A protein surface rich in glutamines and charged side chains poses an awkward problem: water already satisfies its polar groups, and a binder that covers them must offer something in return. This site on the HTH-type transcriptional regulator CymR, from Planctomycetota, is largely helical and mixes such groups with some hydrophobic ones. The binder is a three-helix miniprotein of 86 residues. However plausible they look, all structures and binding effects here are computed, not measured.

Target sequence: MNLSAKTEYACLAMLELAQHHASGEPVQLRLIAERHGIPAQFLVQILQQLKRAGLVNSTRGASGGYQLAQSPQEVTLADLLEVVEGSSDCTSSAANASPLAPVLLEVCAELTAIQRQRLEAITLADLLDRAAVEADPMWYI

Starting binder: SDEEEERIKARLRREFRRLWRRMQRAFERREEARRRRGRASAREAREAEEEYDRLFEEMLALHRRMRRYFDQDEIIDIVEEELEED

Predicted structure:
Amino acid sequence: MNLSAKTEYACLAMLELAQHHASGEPVQLRLIAERHGIPAQFLVQILQQLKRAGLVNSTRGASGGYQLAQSPQEVTLADLLEVVEGSSDCTSSAANASPLAPVLLEVCAELTAIQRQRLEAITLADLLDRAAVEADPMWYI
Amino acid sequence: SDEEEERIKARLRREFRRLWRRMQRAFERREEARRRRGRASAREAREAEEEYDRLFEEMLALHRRMRRYFDQDEIIDIVEEELEED
Repeated sequence: MNLSAKTEYACLAMLELAQHHASGEPVQLRLIAERHGIPAQFLVQILQQLKRAGLVNSTRGASGGYQLAQSPQEVTLADLLEVVEGSSDCTSSAANASPLAPVLLEVCAELTAIQRQRLEAITLADLLDRAAVEADPMWYI
Repeated sequence: SDEEEERIKARLRREFRRLWRRMQRAFERREEARRRRGRASAREAREAEEEYDRLFEEMLALHRRMRRYFDQDEIIDIVEEELEED
């Protein structure tokens, strides 16, 4: 599985918003772009896409910015990938279809379902917890 | 020279504005295709996704070229200026 730049940037943006969710303060575009090295052109498109999907809210003005629309415990990687990656990859390129292509598509569909199920089990909160453990080992003591 | 650098910066800003508008239109077509369940042909939906992805890659390449002449703060200012025109 390849992590596309688009998916990586979307995840980083959402994780930044998740870190600020408890405070209730909006996070500005500039902060997200600078902190995570995300080109601002991509970030704007990604945030608009996430907003249309109902995963983020925005507020205009000098004190405005972006916020998660849901708790970090409620947003899964499956939710994110559905918004940014689009439709499934299970299509055959064999024109006029080999009689064996349906078998391959069936296996692809099964693997896609397993991936979906695993992504549904991982929340933004889970990722923040993992990042906190790796960034500060003293937290165990 | 300073004059050549200013001409390059001006060209890059124009390229950005044109590509930005194309991306906004492609983004809208992609979102519309996602909302039209069942009646849009699979080919049309796939083409909308491919066009958006292609433009996304073009914007990444343009960003790298712009970083040679604009720092990150300047690029963010340019992006924010285009948002105000929406």

Each variant is built on, and compared with, the current lead, which at first is the starting binder.

## Variant 1: F16Y/E80W

The predicted effect of F16Y/E80W is negative, so the starting binder stays. In that design, binder Phe16 rests against target Gln41, and binder Glu80 forms a salt bridge with target Arg30. Tryptophan cannot supply that charge pair, but the variant cannot be placed reliably on the target, so the cause remains uncertain.

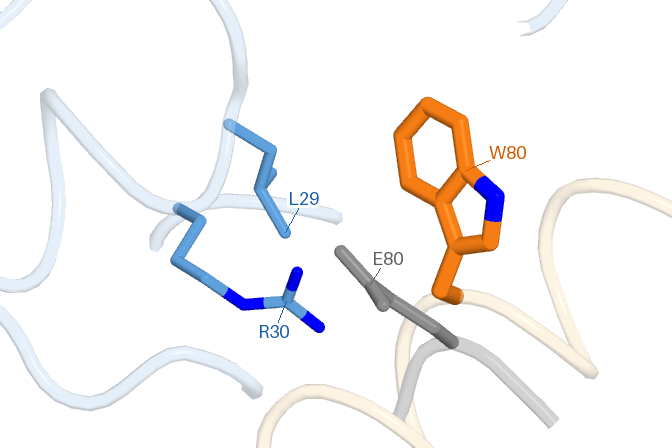
E80W beside target Leu29 and Arg30, with the old side chain in gray, the new one in orange and target residues in blue. Each close-up shows one of several predicted models, with close polar atoms joined by dashes; the discussion ignores those that don't recur across predictions.

## Variant 2: M23H

M23H is predicted to boost binding greatly, and this variant becomes the current lead. On the binder's first helix, Met23 simply leans on target Gln45, whereas histidine keeps that contact and adds a hydrogen bond. Binder Gln24 and Phe27 also engage target Gln45, and binder Glu31 bonds to target Gln49, although Phe27 leaves target Arg52. A polar ring probably suits this spot because it both covers the glutamine amide and gives it a partner.

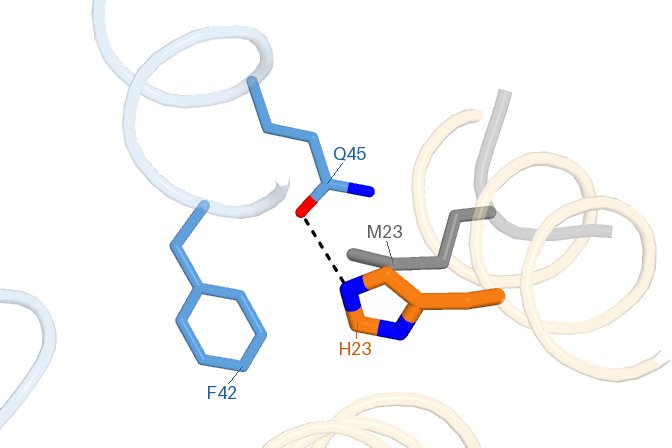
M23H with target Phe42 and Gln45.

## Variant 3: F16Y/F56M/V79A

Together, F16Y/F56M/V79A are predicted to destabilize the complex severely. Binder Tyr16 still meets target Gln41. Binder Met56 keeps target Lys6 and Phe42 but exchanges Ala5 for Gln45, and binder Ala79 touches target Val44 in place of Ala40 and Gln41. Losing an aromatic ring and shrinking a valine may loosen the fit, though no single swap can be blamed.

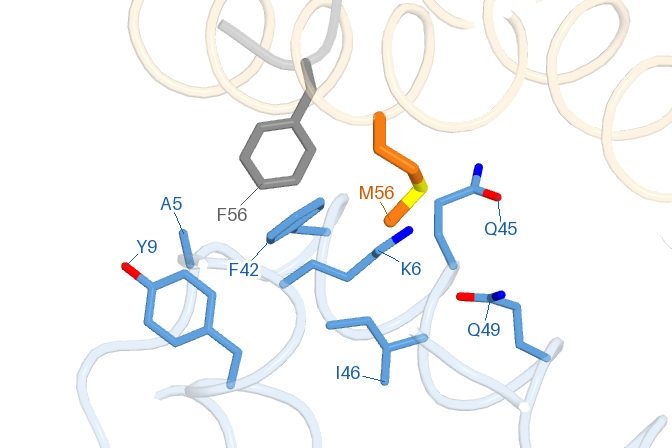
F56M among target residues including Ala5, Lys6, Phe42 and Gln45.

## Variant 4: M59I

M59I has a strongly negative predicted effect. From the second helix, binder Met59 lies across target Gln41 and Phe42; isoleucine meets Gln41 and Gln45, giving up the aromatic neighbor. Contacts along the first helix rearrange too. A long, flexible side chain seems to reach this hydrophobic patch better than a short, branched one.

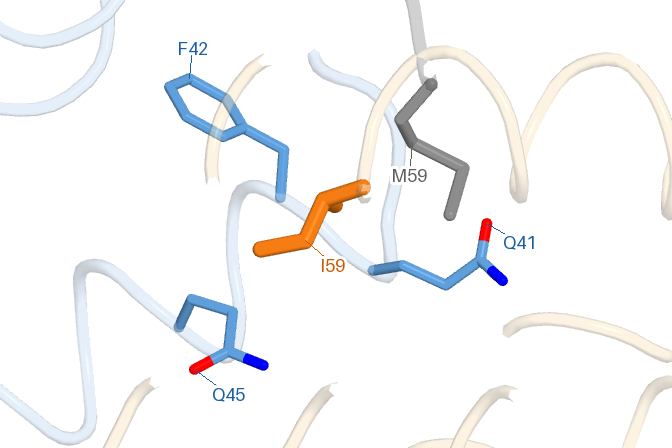
M59I with target Gln41, Phe42 and Gln45.

## Variant 5: H23F/R30K/Y52F

H23F/R30K/Y52F is predicted to diminish binding sharply. Each swap removes hydrogen bonding: from binder His23 to target Gln45, from binder Arg30 to the backbone of target Val84, and from binder Tyr52 to target Lys6 and Gln45. The new Phe23 still covers that glutamine, while Lys30 and Phe52 only graze the target. The lost polar contacts are a likely cause, but their shares cannot be separated.

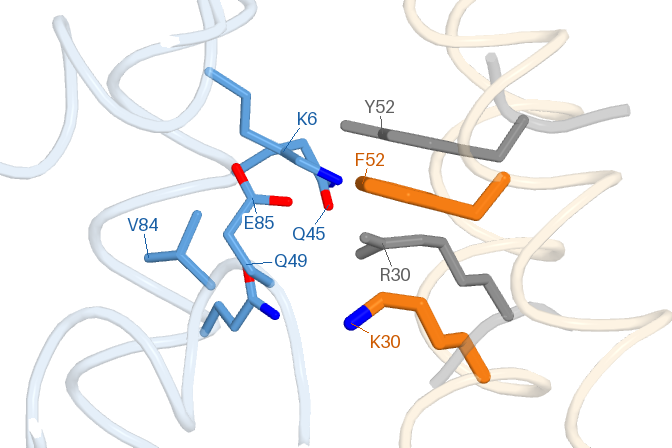
R30K and Y52F near target Lys6, Gln45, Gln49 and Val84.

## Variant 6: F16M

With F16M, the predicted effect is large and negative. Methionine touches target Gln41 just as phenylalanine does, so the local partner does not explain the result. Farther away, hydrogen bonds from binder Glu31 to target Gln49 and from binder Tyr52 to target Lys6 disappear. The rigid ring may help set how the whole binder sits.

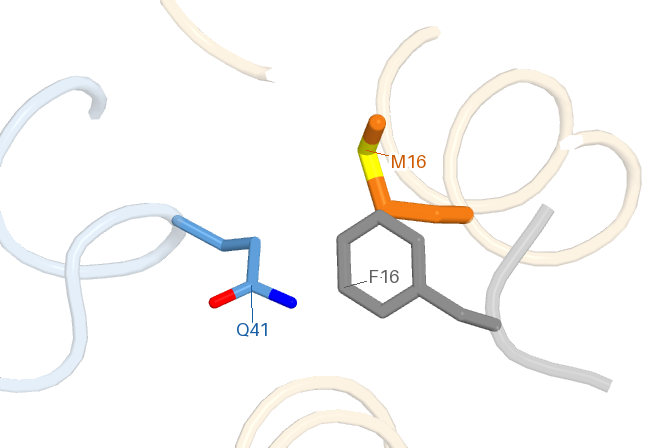
F16M beside target Gln41.

## Variant 7: H23T/F27Y/E28D

The swaps H23T/F27Y/E28D are predicted to destabilize the complex markedly. Binder Thr23 contacts target Gln45 without the histidine's hydrogen bond, perhaps because its hydroxyl lies too close to its own backbone. Binder Tyr27 keeps target Gln49 but trades Gln45 for Arg52, and binder Asp28 preserves the salt bridge to that arginine. Any of the three swaps could contribute.

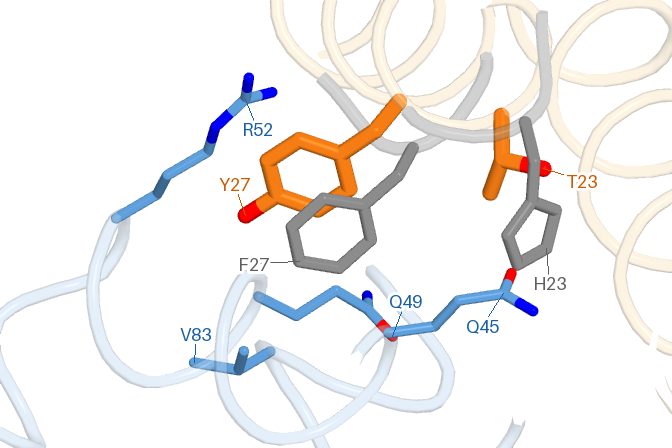
F27Y and H23T with target Gln45, Gln49 and Arg52, the old binder overlaid on the new pose.

## Variant 8: F16H/Y52F

F16H/Y52F is predicted to diminish binding substantially. It puts a more polar ring where binder Phe16 meets target Gln41, and deletes the hydroxyl of binder Tyr52, a hydrogen-bond partner of target Lys6 and Gln45. No trustworthy arrangement of the complex emerges, so the new contacts are unknown.

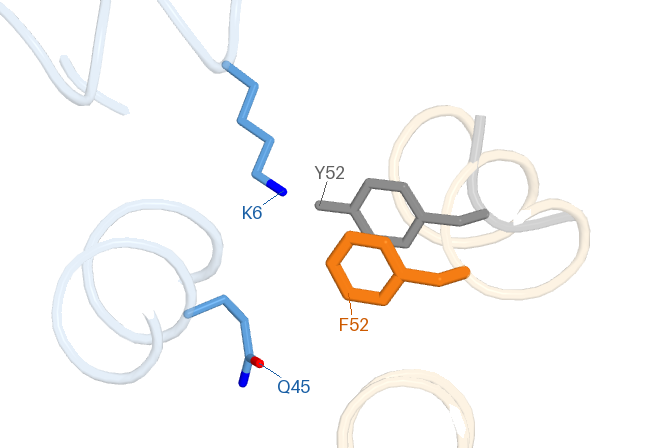
Y52F with target Lys6 and Gln45.

## Variant 9: R30N/F56W

The predicted effect of R30N/F56W is positive, and both swaps join M23H in the current lead. Binder Trp56 keeps target Lys6 and Phe42 and reaches Tyr9 in place of Ala5. Binder Asn30 has no lasting contact, shedding both the arginine's bond to the target Val84 backbone and its closeness to the positive target Lys6. Broader aromatic packing or charge relief could explain the gain, although binder Arg34 now approaches that lysine and binder Tyr52 lets go of it.

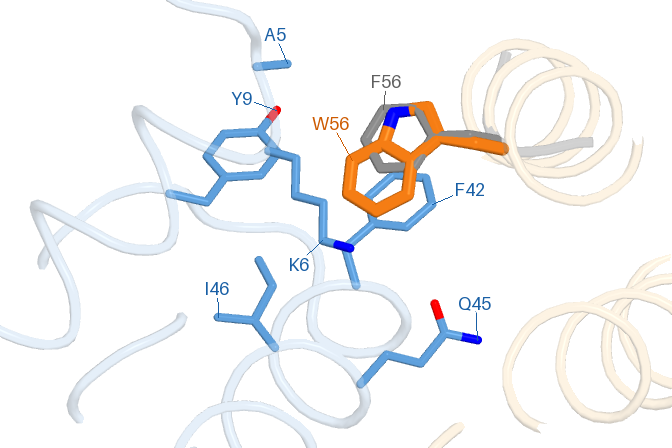
F56W among target residues including Ala5, Lys6, Tyr9 and Phe42.

## Variant 10: H63Y

H63Y has an essentially neutral predicted effect, leaving the current lead in place. Either ring, on the second helix, sits against target Pro39. The histidine's hydrogen bond to target Gln41 is lost, but binder Trp20 gains one to that residue's backbone, which may compensate.

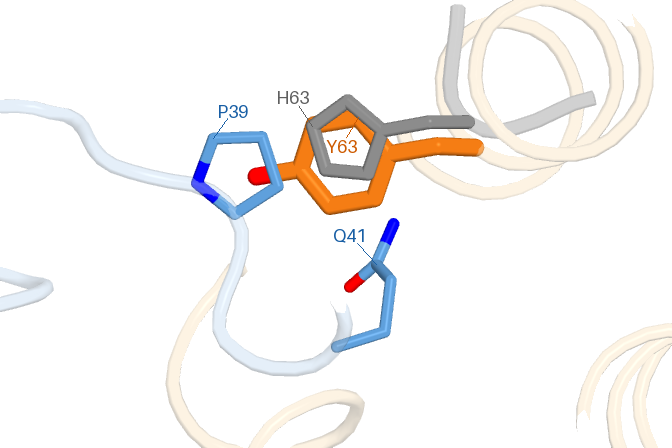
H63Y with target Pro39 and Gln41.

## Variant 11: R36N

R36N is predicted to leave binding about unchanged and is not kept. This position lies in a binder loop, where neither arginine nor asparagine holds a persistent contact with the target, so there is probably little to gain or lose.

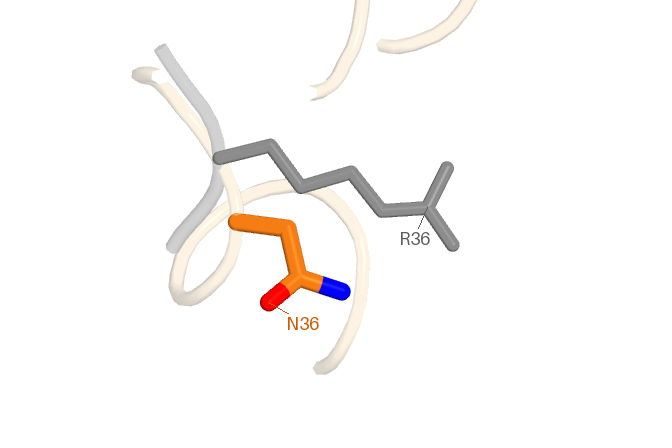
R36N, with no target residue near enough to draw.

## Variant 12: H23L

H23L is predicted to destabilize the complex. In the current lead, binder His23 touches target Phe42 and hydrogen-bonds to target Gln45; leucine merely rests on the glutamine. Binder Phe27 and Glu31 also shift contacts toward target Arg52. Like the original methionine, leucine offers bulk without a polar partner, which supports the idea that this position benefits from both.

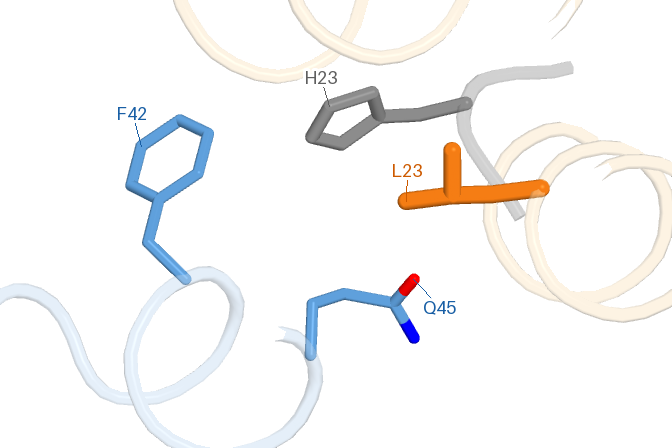
H23L beside target Phe42 and Gln45.

## Variant 13: W20L/Y52L/V79Y

For W20L/Y52L/V79Y, the predicted effect is strongly negative. The binder shifts on the target, with position 20 moving from target Gln41 to Gln48. Binder Leu52 loses the tyrosine's bond to target Gln45 and only brushes Gln49, while binder Tyr79 adds target Val44 to the valine's contacts. Removing two large rings and adding one elsewhere may reshape the binding face too much.

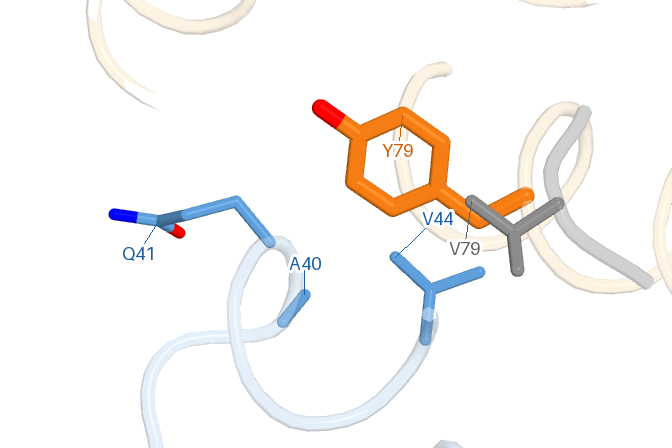
V79Y with target Ala40, Gln41 and Val44, the old binder overlaid on the new pose.

## Variant 14: F16T/W20H

F16T/W20H is predicted to diminish binding greatly. Both original rings lie against target Gln41. Binder Thr16 scarcely reaches it, and binder His20 bonds to target Gln45 instead, while binder Gln24 and Phe27 lose their hold there. The new hydrogen bond apparently cannot repay the disrupted packing.

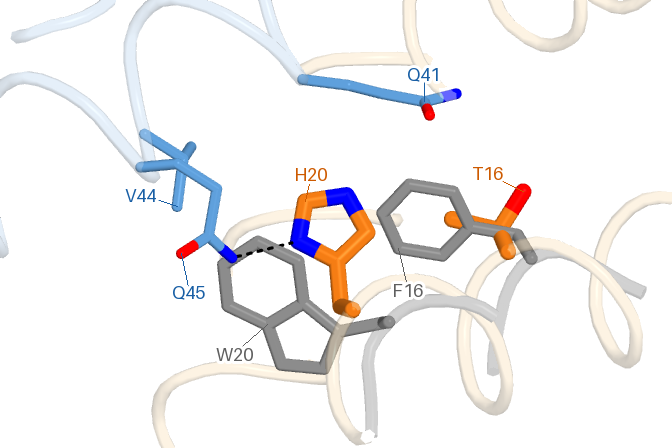
W20H and F16T with target Gln41, Val44 and Gln45, the old binder overlaid on the new pose.

## Variant 15: Y52H/M59L

The pair Y52H/M59L is predicted to destabilize the complex considerably. Direct contacts do not explain this: binder His52 still bonds to target Gln45, and binder Leu59 still meets target Gln41 and Phe42. The cost may be indirect, since binder His23 loses target Phe42 and binder Trp56 moves from target Tyr9 to Ile46.

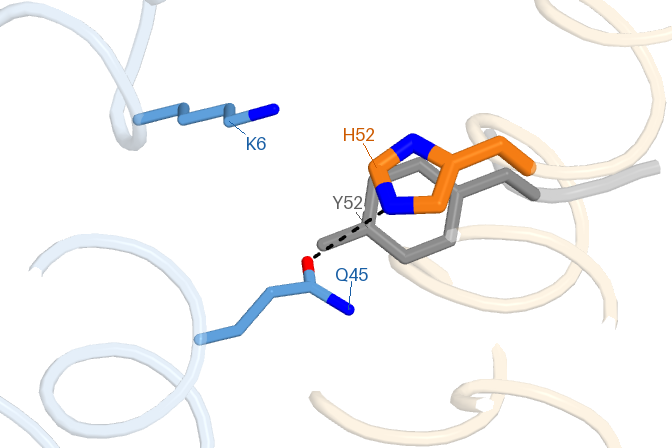
Y52H near target Lys6 and Gln45.

## Variant 16: L60M/H63Y/D73S

L60M/H63Y/D73S is predicted to boost binding, and all three swaps enter the current lead. Binder Met60 adds target Tyr9 to the leucine's contact with Phe42, and binder Tyr63 keeps target Pro39 without bonding to Gln41. On the third helix, binder Ser73 replaces a salt bridge to target Arg30 with a hydrogen bond and removes a negative charge near target Glu34. Since H63Y alone is neutral, fuller packing or reduced repulsion is the likelier source of the gain.

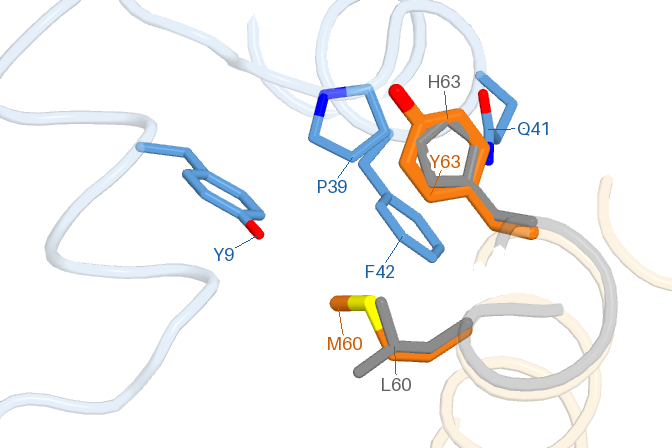
H63Y and L60M with target Tyr9, Pro39, Gln41 and Phe42.

## Variant 17: W56L

W56L carries a large negative predicted effect. Leucine retains target Lys6 and Phe42 but exchanges Tyr9 for Gln45, and binder Gln24 and Phe27 both lose that glutamine. This single swap suggests that the broad indole fills space a leucine cannot, and helps keep the neighboring helix in register.

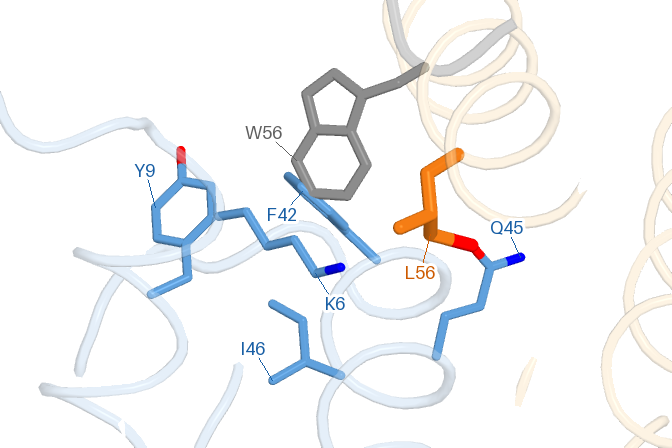
W56L among target Lys6, Tyr9, Phe42, Gln45 and Ile46.

## Variant 18: W20F

The predicted effect of W20F is negligible, so tryptophan stays. Phenylalanine covers the same target residues, Gln41 and Val44. A hydrophobic aromatic ring appears sufficient here, without the indole's extra size or its nitrogen.

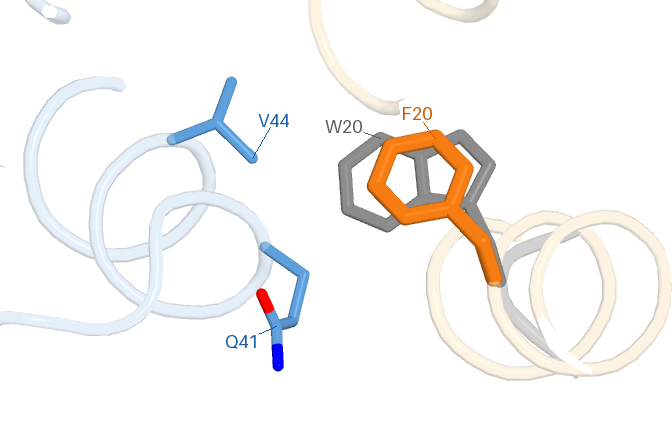
W20F beside target Gln41 and Val44.

## Variant 19: H23Q/I76Y

H23Q/I76Y is predicted to diminish binding steeply. Binder Gln23 keeps a hydrogen bond to target Gln45 but loses Phe42. Binder Tyr76 gives up target Arg30 and bonds to the backbone at target Ala33 and Ile38. Meanwhile, binder Phe27 leaves target Gln45 and Gln49, and binder Glu28 loses its salt bridge with target Arg52. Either swap may unseat the first helix, outweighing the added bonds.

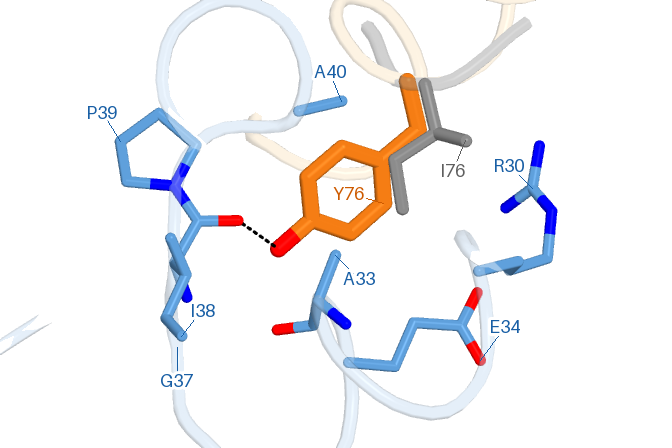
I76Y among target residues including Arg30, Ala33, Glu34, Ile38 and Ala40.

## The resulting design

The best design overall is variant 16, which carries M23H/R30N/F56W/L60M/H63Y/D73S. Relative to the start, these swaps are predicted to stabilize the complex greatly, and the interface is modelled with confidence.

Final binder: SDEEEERIKARLRREFRRLWRRHQRAFERNEEARRRRGRASAREAREAEEEYDRLWEEMMALYRRMRRYFDQSEIIDIVEEELEED

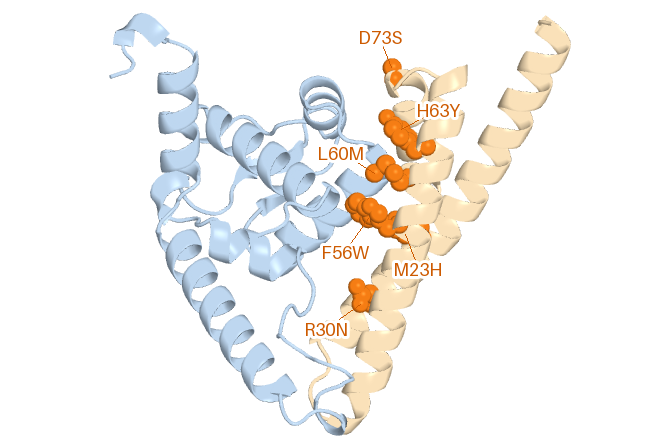
The whole final complex, with the target in pale blue, the binder in pale orange and side chains that differ from the start as orange spheres.

## What this target wants

The predictions favor a binder that surrounds target Gln45 with both packing and polar partners, supplied by binder His23, Gln24, Phe27 and Tyr52. The clearest evidence is at position 23, where histidine outperforms methionine and leucine. Over target Gln41, they favor hydrophobic aromatic rings: phenylalanine at binder position 16, and tryptophan or phenylalanine at 20.

Around target Tyr9 and Phe42, the preferred side chains are broad or long, with tryptophan at binder position 56 and methionine at 59 and, less certainly, 60. Binder position 63 accepts histidine or tyrosine against target Pro39. At the edges, the best model pairs binder Glu28 and Glu31 with target Arg52, and binder Asp77 and Glu80 with target Arg30. It also has neutral residues at binder positions 30 and 73, where like charges originally meet, although neither swap is tested alone.

The predictions argue against methionine at binder position 16, leucine at 56, branched replacements at 59 and purely hydrophobic side chains at 23. They also discourage accepting a new hydrogen bond at the price of the packing that holds the binder's first helix along the target's glutamines.